The surface this binder covers on the molybdenum carrier from Desulfovibrionaceae is made of short helical stretches and the loops beside them. It presents arginine and lysine side chains alongside aromatic and aliphatic ones. The binder is a minibinder of 65 residues.

Target sequence: MERPAIYGSGKYKSCEKCLWTGSLSTFEEIPALIESCQLLRCPNCGELQDVKSKVFKDGRKVLPDGFTIISGGQTGVDRGALDAAIASGLPHRGWCPKGRIAEDGPIPFIYNMQEMADGQYWKRTEKNVLDSDGTLVFPGSCESRGTALTIRLAQKHGKPIAVVSLDSADAGQTVAAWINAEGVKSMNVAGPRESGAPGISARTKKFLVDLFSSMKSF

Starting binder sequence: MTRKEVFQEALREGLSLAIDEDGFDEEELEYLFSKDLTDEDIDWTMHNMLSKRLREYIERKLEEA

Structure prediction before any mutation:
Amino acid sequence: MERPAIYGSGKYKSCEKCLWTGSLSTFEEIPALIESCQLLRCPNCGELQDVKSKVFKDGRKVLPDGFTIISGGQTGVDRGALDAAIASGLPHRGWCPKGRIAEDGPIPFIYNMQEMADGQYWKRTEKNVLDSDGTLVFPGSCESRGTALTIRLAQKHGKPIAVVSLDSADAGQTVAAWINAEGVKSMNVAGPRESGAPGISARTKKFLVDLFSSMKSF
Amino acid sequence: MTRKEVFQEALREGLSLAIDEDGFDEEELEYLFSKDLTDEDIDWTMHNMLSKRLREYIERKLEEA
């Protein structure tokens, strides 16, 4: 049976400063003395910005053929994303450090990882950004330098990026709309390690499995 | 010495002196000590990755060079 097309209820926005992405309604409208001067405040970082900047619309929520998950293979968000791809029958890949280094030991060979050359550990993050059509970041409870670095690298190379909280009620709709609006066929997924956000791997896996199930092609 | 070389030497010194209480993980350190680090990367790093104490230490070393 064919699954019906699902249209969301509106528009979505990415913050100009921190790239937090969510339903437009989650941004706080700032009352203006002049109606033509409406501003929005980012719910994550508080940055004031134009109501029209980085806005995108809802659309059909269908995964492109050959949709692929990319990650660095680390514990936490990286591993949860790879596990979600495997559970959903999607291809996956990604660059990892030489030696398949992760905080829980060598990355298991069930994950299709490519190893970086010696002395290029940080470049795995850059390569994963560059090898993808867009980067999805699931942040932890606190800002981290690792998340900031990923955002920097995506912006430096002009690659689409969205920062979406797993705690947002609209997270599934937001990610689905973003994938379609940016034409993402290969998605790099980044976020904290398991030690920095205990439980995040399982939460990432569950979220993405549910999302991909809702987005399977018709 | 290039600006990058002064930055990286000062950073190494600051870390050995434990000026940055939070420290950096292995990926962050590899980025900061990359041979490919640009002046724009240094400027971004100074404002987005370094503690106030470590930034001020490195700024002084850059001025001395």

Every structure and binding outcome described here comes from computational prediction, and none from measurement. Each step mutates the parent sequence, meaning the best design so far, and is judged against it.

The first step is Glu40→Gln, which removes a negative charge from the binder's third helix. The starting design has no reliably modelled position on the target, so Glu40 has no known partner. Introduced into the parent sequence, the mutation is predicted to impair binding. The variant cannot be placed reliably either, so contacts offer no explanation, and the mutation is dropped.

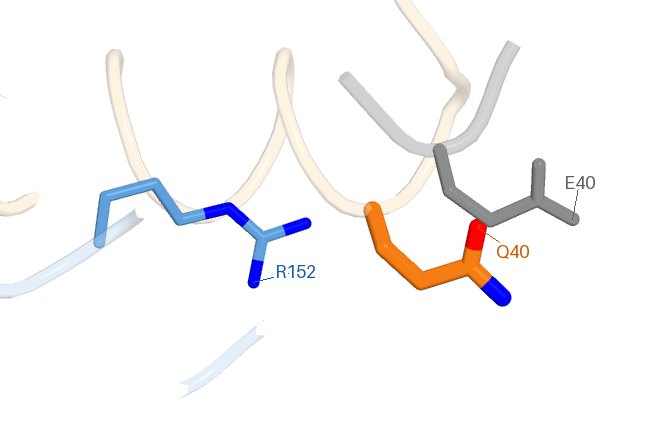
Glu40→Gln with target Arg152, the old side chain in gray, the new one in orange and the target's residues in blue. These views use one predicted model apiece and draw its polar contacts as dashes; the text follows the consensus of the predictions, so the two can differ.

Glu28→Asp keeps the charge but shortens a side chain in the second helix, whose contacts are likewise unknown at this point. Carrying it, the binder is expected to attach less firmly. The complex remains uncertain. Aspartate's lower preference for helices is one possible cause, and Glu28 stays.

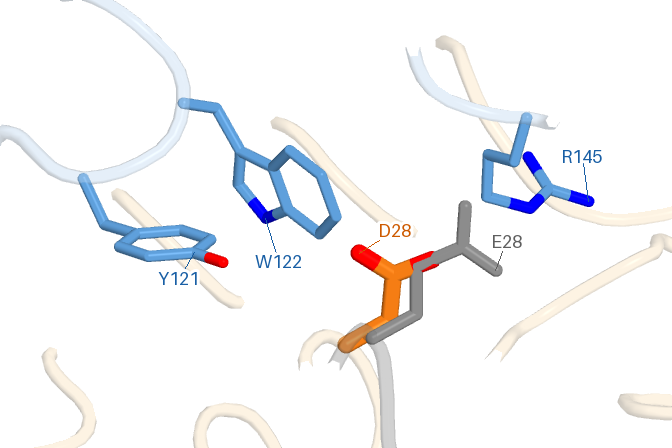
Glu28→Asp with target Tyr121, Trp122 and Arg145, the old binder laid onto the new pose.

Glu26→Gln/Glu40→Ala neutralizes acids in the second and third helices, neither with an assignable contact. The predicted affinity of this pair trails that of the parent sequence. There is still no dependable pose to interpret, and the two effects cannot be separated. Both glutamates are retained.

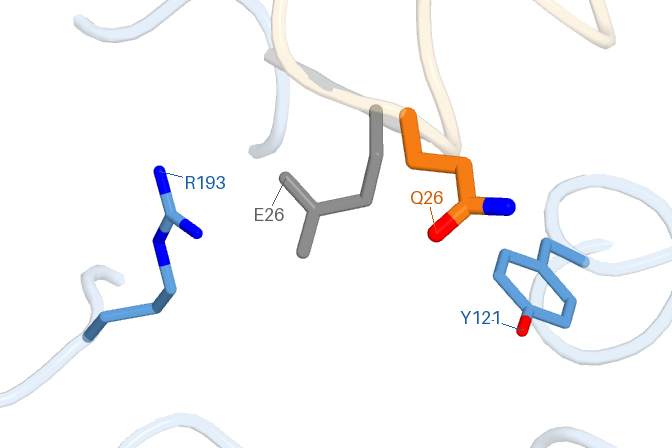
Glu26→Gln with target Tyr121 and Arg193.

Thr38→Asp adds an acid to the loop leading into the third helix, where the threonine has no established partner. In the prediction, this mutation greatly boosts binding. The binder now takes a defined position, with Asp38 just grazing target Arg152 and Lys156. Such light contact hardly accounts for so large a gain. The added charge may draw the loop toward these basic residues, and aspartate may also stabilize the start of the helix. Asp38 enters the parent sequence.

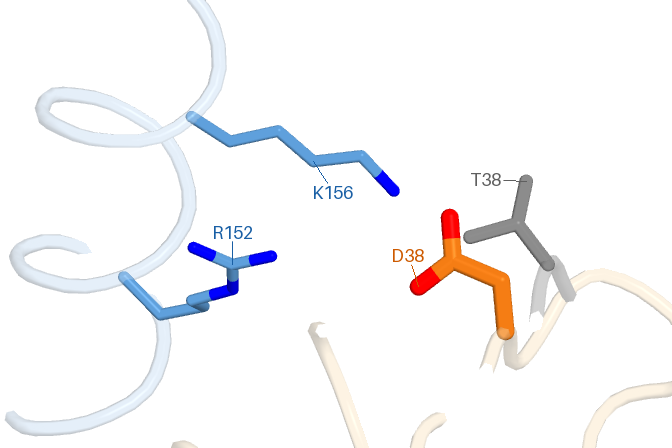
Thr38→Asp with target Arg152 and Lys156.

The next step is Glu28→Thr/Asp41→Asn. In the parent sequence, Glu28 hydrogen-bonds to the backbone of target Gly146, while Asp41, in the third helix, forms salt bridges with target Arg152 and Lys156. With these mutations the binder is predicted to attach far less firmly, and it loses its defined position. Asparagine has the shape of aspartate without the charge, and threonine is much shorter than glutamate, so either could be responsible. Neither is kept.

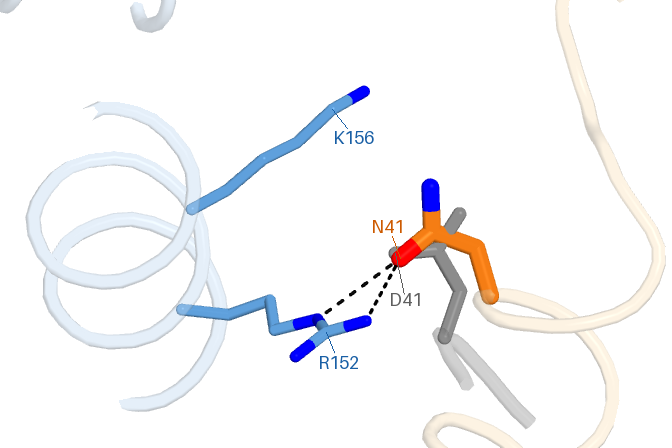
Asp41→Asn with target Arg152 and Lys156.

Glu27→Met/Glu28→Leu makes two neighbors in the second helix hydrophobic. Binder Glu27 lies against target Tyr121, Trp122 and Leu149, forms a salt bridge with Arg124 and hydrogen-bonds to Thr125, while Glu28 has its bond to Gly146. The computed affinity falls below that of the parent sequence. Met27 keeps the nonpolar contacts and Leu28 rests against target Arg145 and Leu149, but the polar interactions of both positions vanish. Binder Trp44 also loses its contacts with target Ile151 and Gln155. Nonpolar contact apparently does not repay these losses, and the pair is discarded.

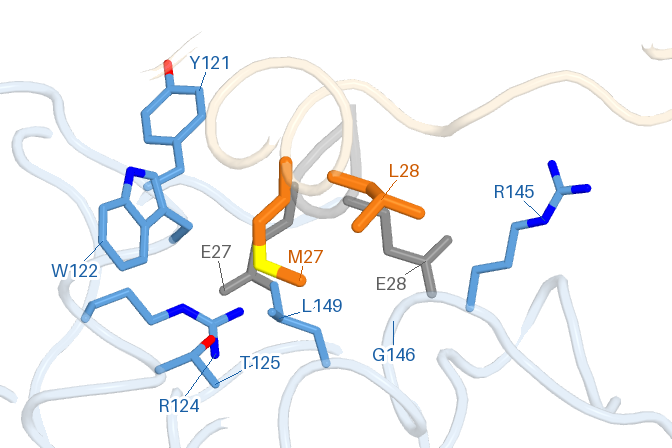
Glu27→Met/Glu28→Leu with target Tyr121, Trp122, Arg124, Thr125, Arg145, Gly146 and Leu149.

Glu27→Ile/Tyr31→Glu changes the same glutamate together with the tyrosine one turn along, which sits against target Trp122 and Leu149. Placed in the parent sequence, the pair is predicted to impair binding severely. No trustworthy pose remains. Isoleucine cannot make the polar bonds of Glu27, and Glu31 would bring a charge to a nonpolar patch, though their shares of the damage are unknown. The parent sequence stands.

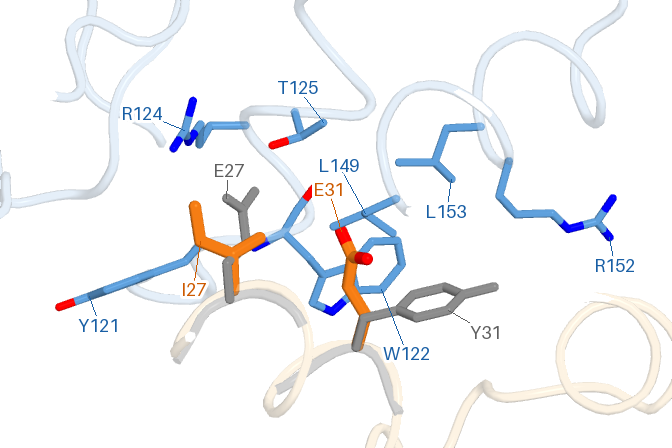
Glu27→Ile/Tyr31→Glu laid onto the earlier design's pose, with target Tyr121, Trp122, Arg124, Thr125, Leu149, Arg152 and Leu153.

Asp22→Glu/Asp25→Glu lengthens two acids. Asp22, in the first helix, has a salt bridge with target Arg145, and Asp25, in the following loop, only brushes target Gly146 and Arg193. Carrying both, the binder is expected to attach more firmly. Glu25 reaches Arg193 in a salt bridge, while Glu22 retains just a faint contact with Arg145. Elsewhere, binder Glu28 now pairs with Arg145, and binder Asp38 and Glu40 pair with target Arg152. The hydrogen bonds from binder Glu30 to the target Trp122 backbone and from binder Trp44 to target Gln155 are lost. The gain probably reflects better charge pairing across the interface, and both mutations are carried forward.

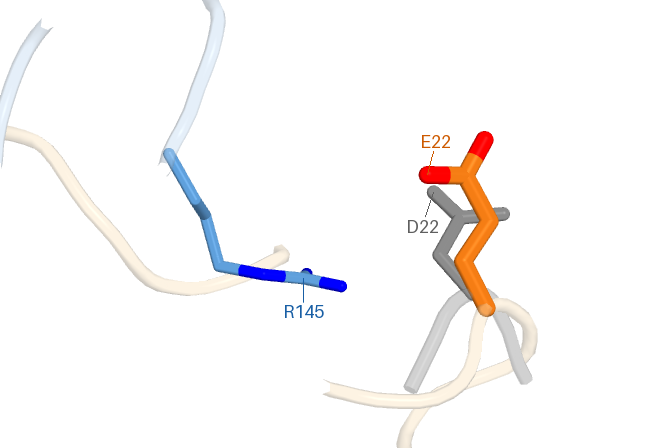
Asp22→Glu with target Arg145, the old binder laid onto the new pose.

Glu27→Trp/Asp41→Tyr replaces two acids with aromatics. In the current parent sequence, Glu27 contacts target Trp122, Thr125 and Leu149, with hydrogen bonds to the Thr125 side chain and the backbone of Arg124 and Thr125. Asp41 bridges target Arg152 and Lys156. The affinity predicted for the variant lies far below the parent's, and its placement becomes uncertain. Lost charge and added bulk are both plausible causes, at either site. The acids remain.

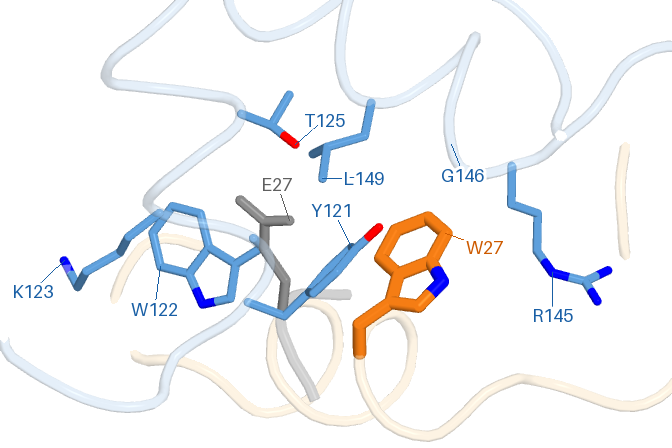
Glu27→Trp with target Tyr121, Trp122, Lys123, Thr125, Arg145, Gly146 and Leu149.

Glu28→Lys reverses the charge of a residue that lies along target Arg145 and forms a salt bridge with it. This single mutation is computed to weaken binding sharply. The binder no longer settles in a clear position, most likely because an attraction to Arg145 has become a repulsion. Together with the earlier result for aspartate, this suggests that both the charge and the length of glutamate matter, and Glu28 is kept.

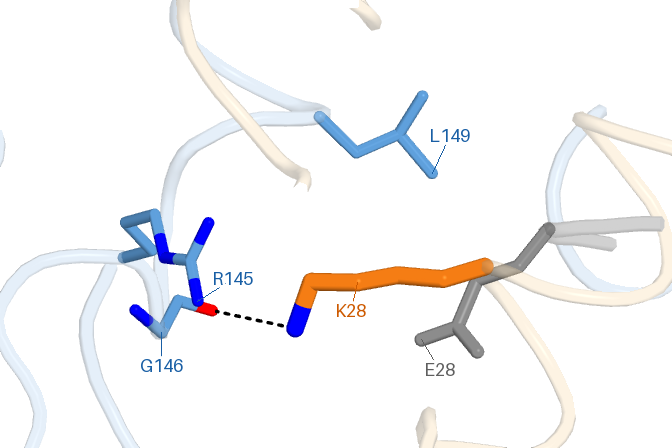
Glu28→Lys with target Arg145, Gly146 and Leu149.

Asp38→Gln/Glu40→Asp alters two binder residues that each form a salt bridge with target Arg152. So changed, the binder is predicted to hold the target much less firmly. Gln38 makes no lasting contact, and the shorter Asp40 scarcely reaches Arg152. Binder Asp41 also stops lying against target Lys156, although binder Glu30 gains contact with target Tyr121. Loosening the acidic cluster around Arg152 is the likely cause, and the pair is rejected.

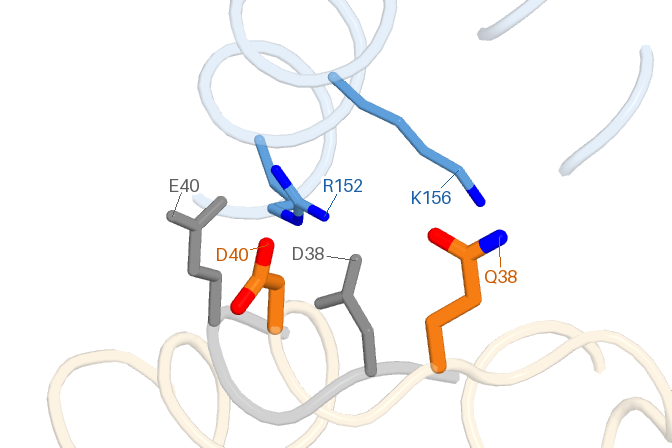
Asp38→Gln/Glu40→Asp with target Arg152 and Lys156.

Glu27→Ala/Asp41→Gln trims the side chain that bonds to target Arg124 and Thr125, and neutralizes the one that bridges Arg152 and Lys156. The expected affinity trails that of the parent sequence by a wide margin, and no reliable pose is found. Neither new residue is bulky, which suggests that losing these acids is harmful even without crowding. The parent sequence is unchanged.

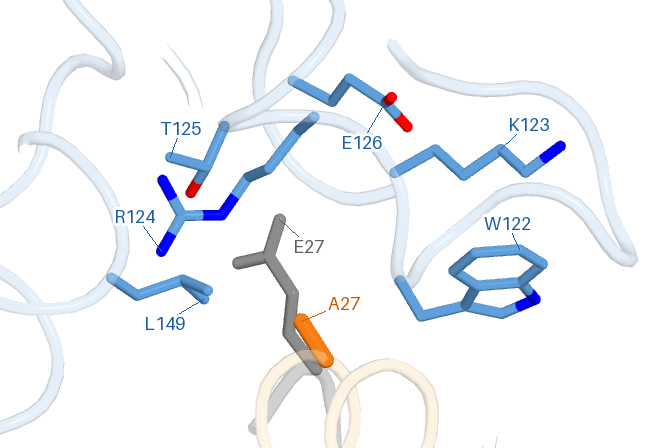
Glu27→Ala laid onto the earlier design's pose, with target Trp122, Lys123, Arg124, Thr125, Glu126 and Leu149.

Phe24→Leu/Glu27→Tyr removes a loop aromatic that rests against target Arg145 and puts a ring in place of the glutamate bonded to Arg124 and Thr125. Brought into the parent sequence, the pair greatly impairs predicted binding. Leu24 has no persistent contact. Tyr27 lies against target Tyr121, Trp122 and Leu149, but its hydrogen bond goes to the Gly146 backbone. Binder Asp20 and Gly23 lose their bonds to Arg145 and binder Glu26 leaves Tyr121, while binder Glu30 and Asp36 gain contacts with Trp122. Those gains seem too small to offset the losses around Arg145 and Thr125, and neither mutation is adopted.

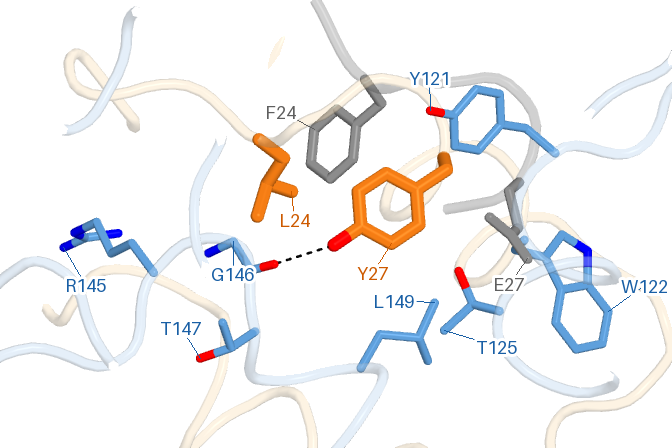
Phe24→Leu/Glu27→Tyr with target Tyr121, Trp122, Thr125, Arg145, Gly146, Thr147 and Leu149.

Tyr31→Trp enlarges a second-helix aromatic that, in this parent sequence, contacts target Leu149. Carrying it, the binder is expected to attach with about equal firmness. Trp31 spreads over target Trp122, Leu149 and Arg152, and binder Asp38 gains a salt bridge with target Lys156. The site appears to have room for a larger ring without rewarding it, so Tyr31 stays.

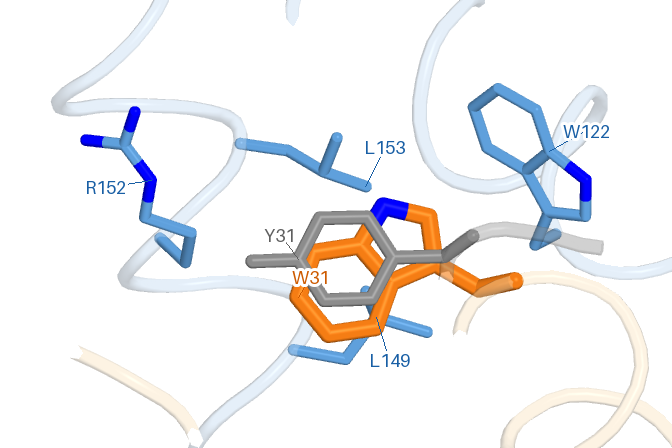
Tyr31→Trp with target Trp122, Leu149, Arg152 and Leu153.

His47→Arg/Leu50→Ser changes a residue in the third helix and one in the loop after it, neither in sustained contact with the target. The predicted affinity exceeds that of the parent sequence. The new residues also stay clear of the target. Binder Glu22 now lies along target Arg145 in a salt bridge, and binder Glu30 meets target Tyr121. Meanwhile binder Asp20 and Gly23 let go of Arg145, and binder Glu25 loses Arg193. These exchanges do not clearly explain the gain, which may come indirectly through the binder's own fold. Both mutations join the parent sequence.

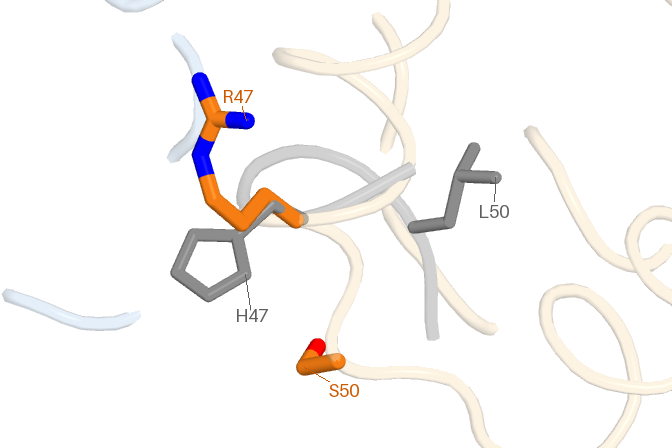
His47→Arg/Leu50→Ser, the old binder laid onto the new pose, with no target residue close enough to be drawn.

Glu27→Ser shortens and neutralizes a side chain that here lies against target Tyr121, Trp122 and Leu149, pairs with Arg124 and hydrogen-bonds to Thr125. Made in the parent sequence, the mutation is predicted to reduce binding greatly. Ser27 only skims Leu149. Binder Glu30 loses its contact with target Gln120 and its bond to the Trp122 backbone, and the backbone of binder Asn48 loses its bond to target Arg145. This mutation isolates position 27 and suggests that the glutamate also holds other parts of the interface in place. It is not kept.

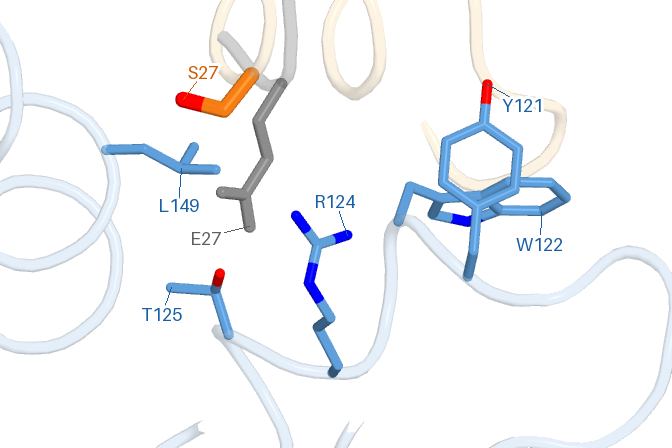
Glu27→Ser with target Tyr121, Trp122, Arg124, Thr125 and Leu149.

The best design overall carries Asp22→Glu/Asp25→Glu/Thr38→Asp/His47→Arg/Leu50→Ser. It is predicted to bind far better than the starting design, with a confidently modelled interface.

Final binder sequence: MTRKEVFQEALREGLSLAIDEEGFEEEELEYLFSKDLDDEDIDWTMRNMSSKRLREYIERKLEEA

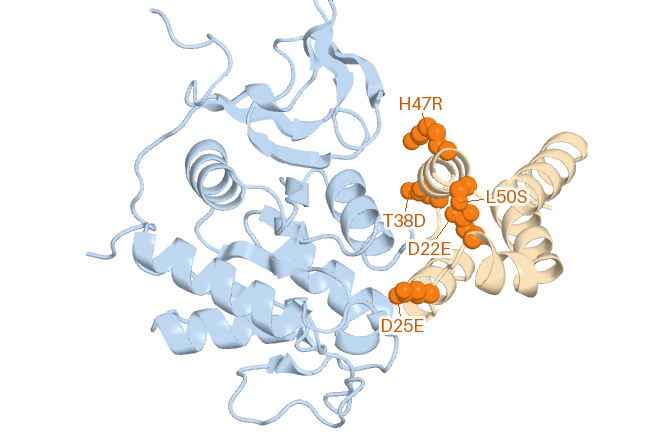
The whole final complex, with the target in pale blue, the binder in pale orange and the side chains that differ from the start as orange spheres.

Against this target, the predictions favor a binder that meets the basic residues with acids of the right length and covers the nonpolar surface between them. Position 27 wants glutamate, whose stem lies against target Tyr121, Trp122 and Leu149 while its carboxylate reaches Arg124 and Thr125. Every variant replacing it fares worse, although only serine is tried alone. Target Arg145 is served by binder Glu22 and Glu28, the ring of Phe24 and the backbone of Asn48. Target Arg152 and Lys156 call for an acidic cluster, with Asp41 bridging both, Asp38 pairing with Lys156, and glutamate preferred nearby at position 40. The evidence for Asp41 and Phe24 comes from contacts and paired mutations only.

Position 31 suits an aromatic over target Trp122 and Leu149, with tyrosine and tryptophan about equal. Binder Glu30, Ser34 and Asp36 complete the cover of Trp122. Binder Trp44 lies against target Ala148, Ile151 and Arg152 and hydrogen-bonds to Gln155, though it is never varied. Arg47 and Ser50 are favored as a pair without contacting the target. The predictions argue against neutralizing or shortening the acids at positions 27, 28, 40 and 41, removing the one at 38, trading these acids for hydrophobic bulk, or placing a positive charge opposite target Arg145.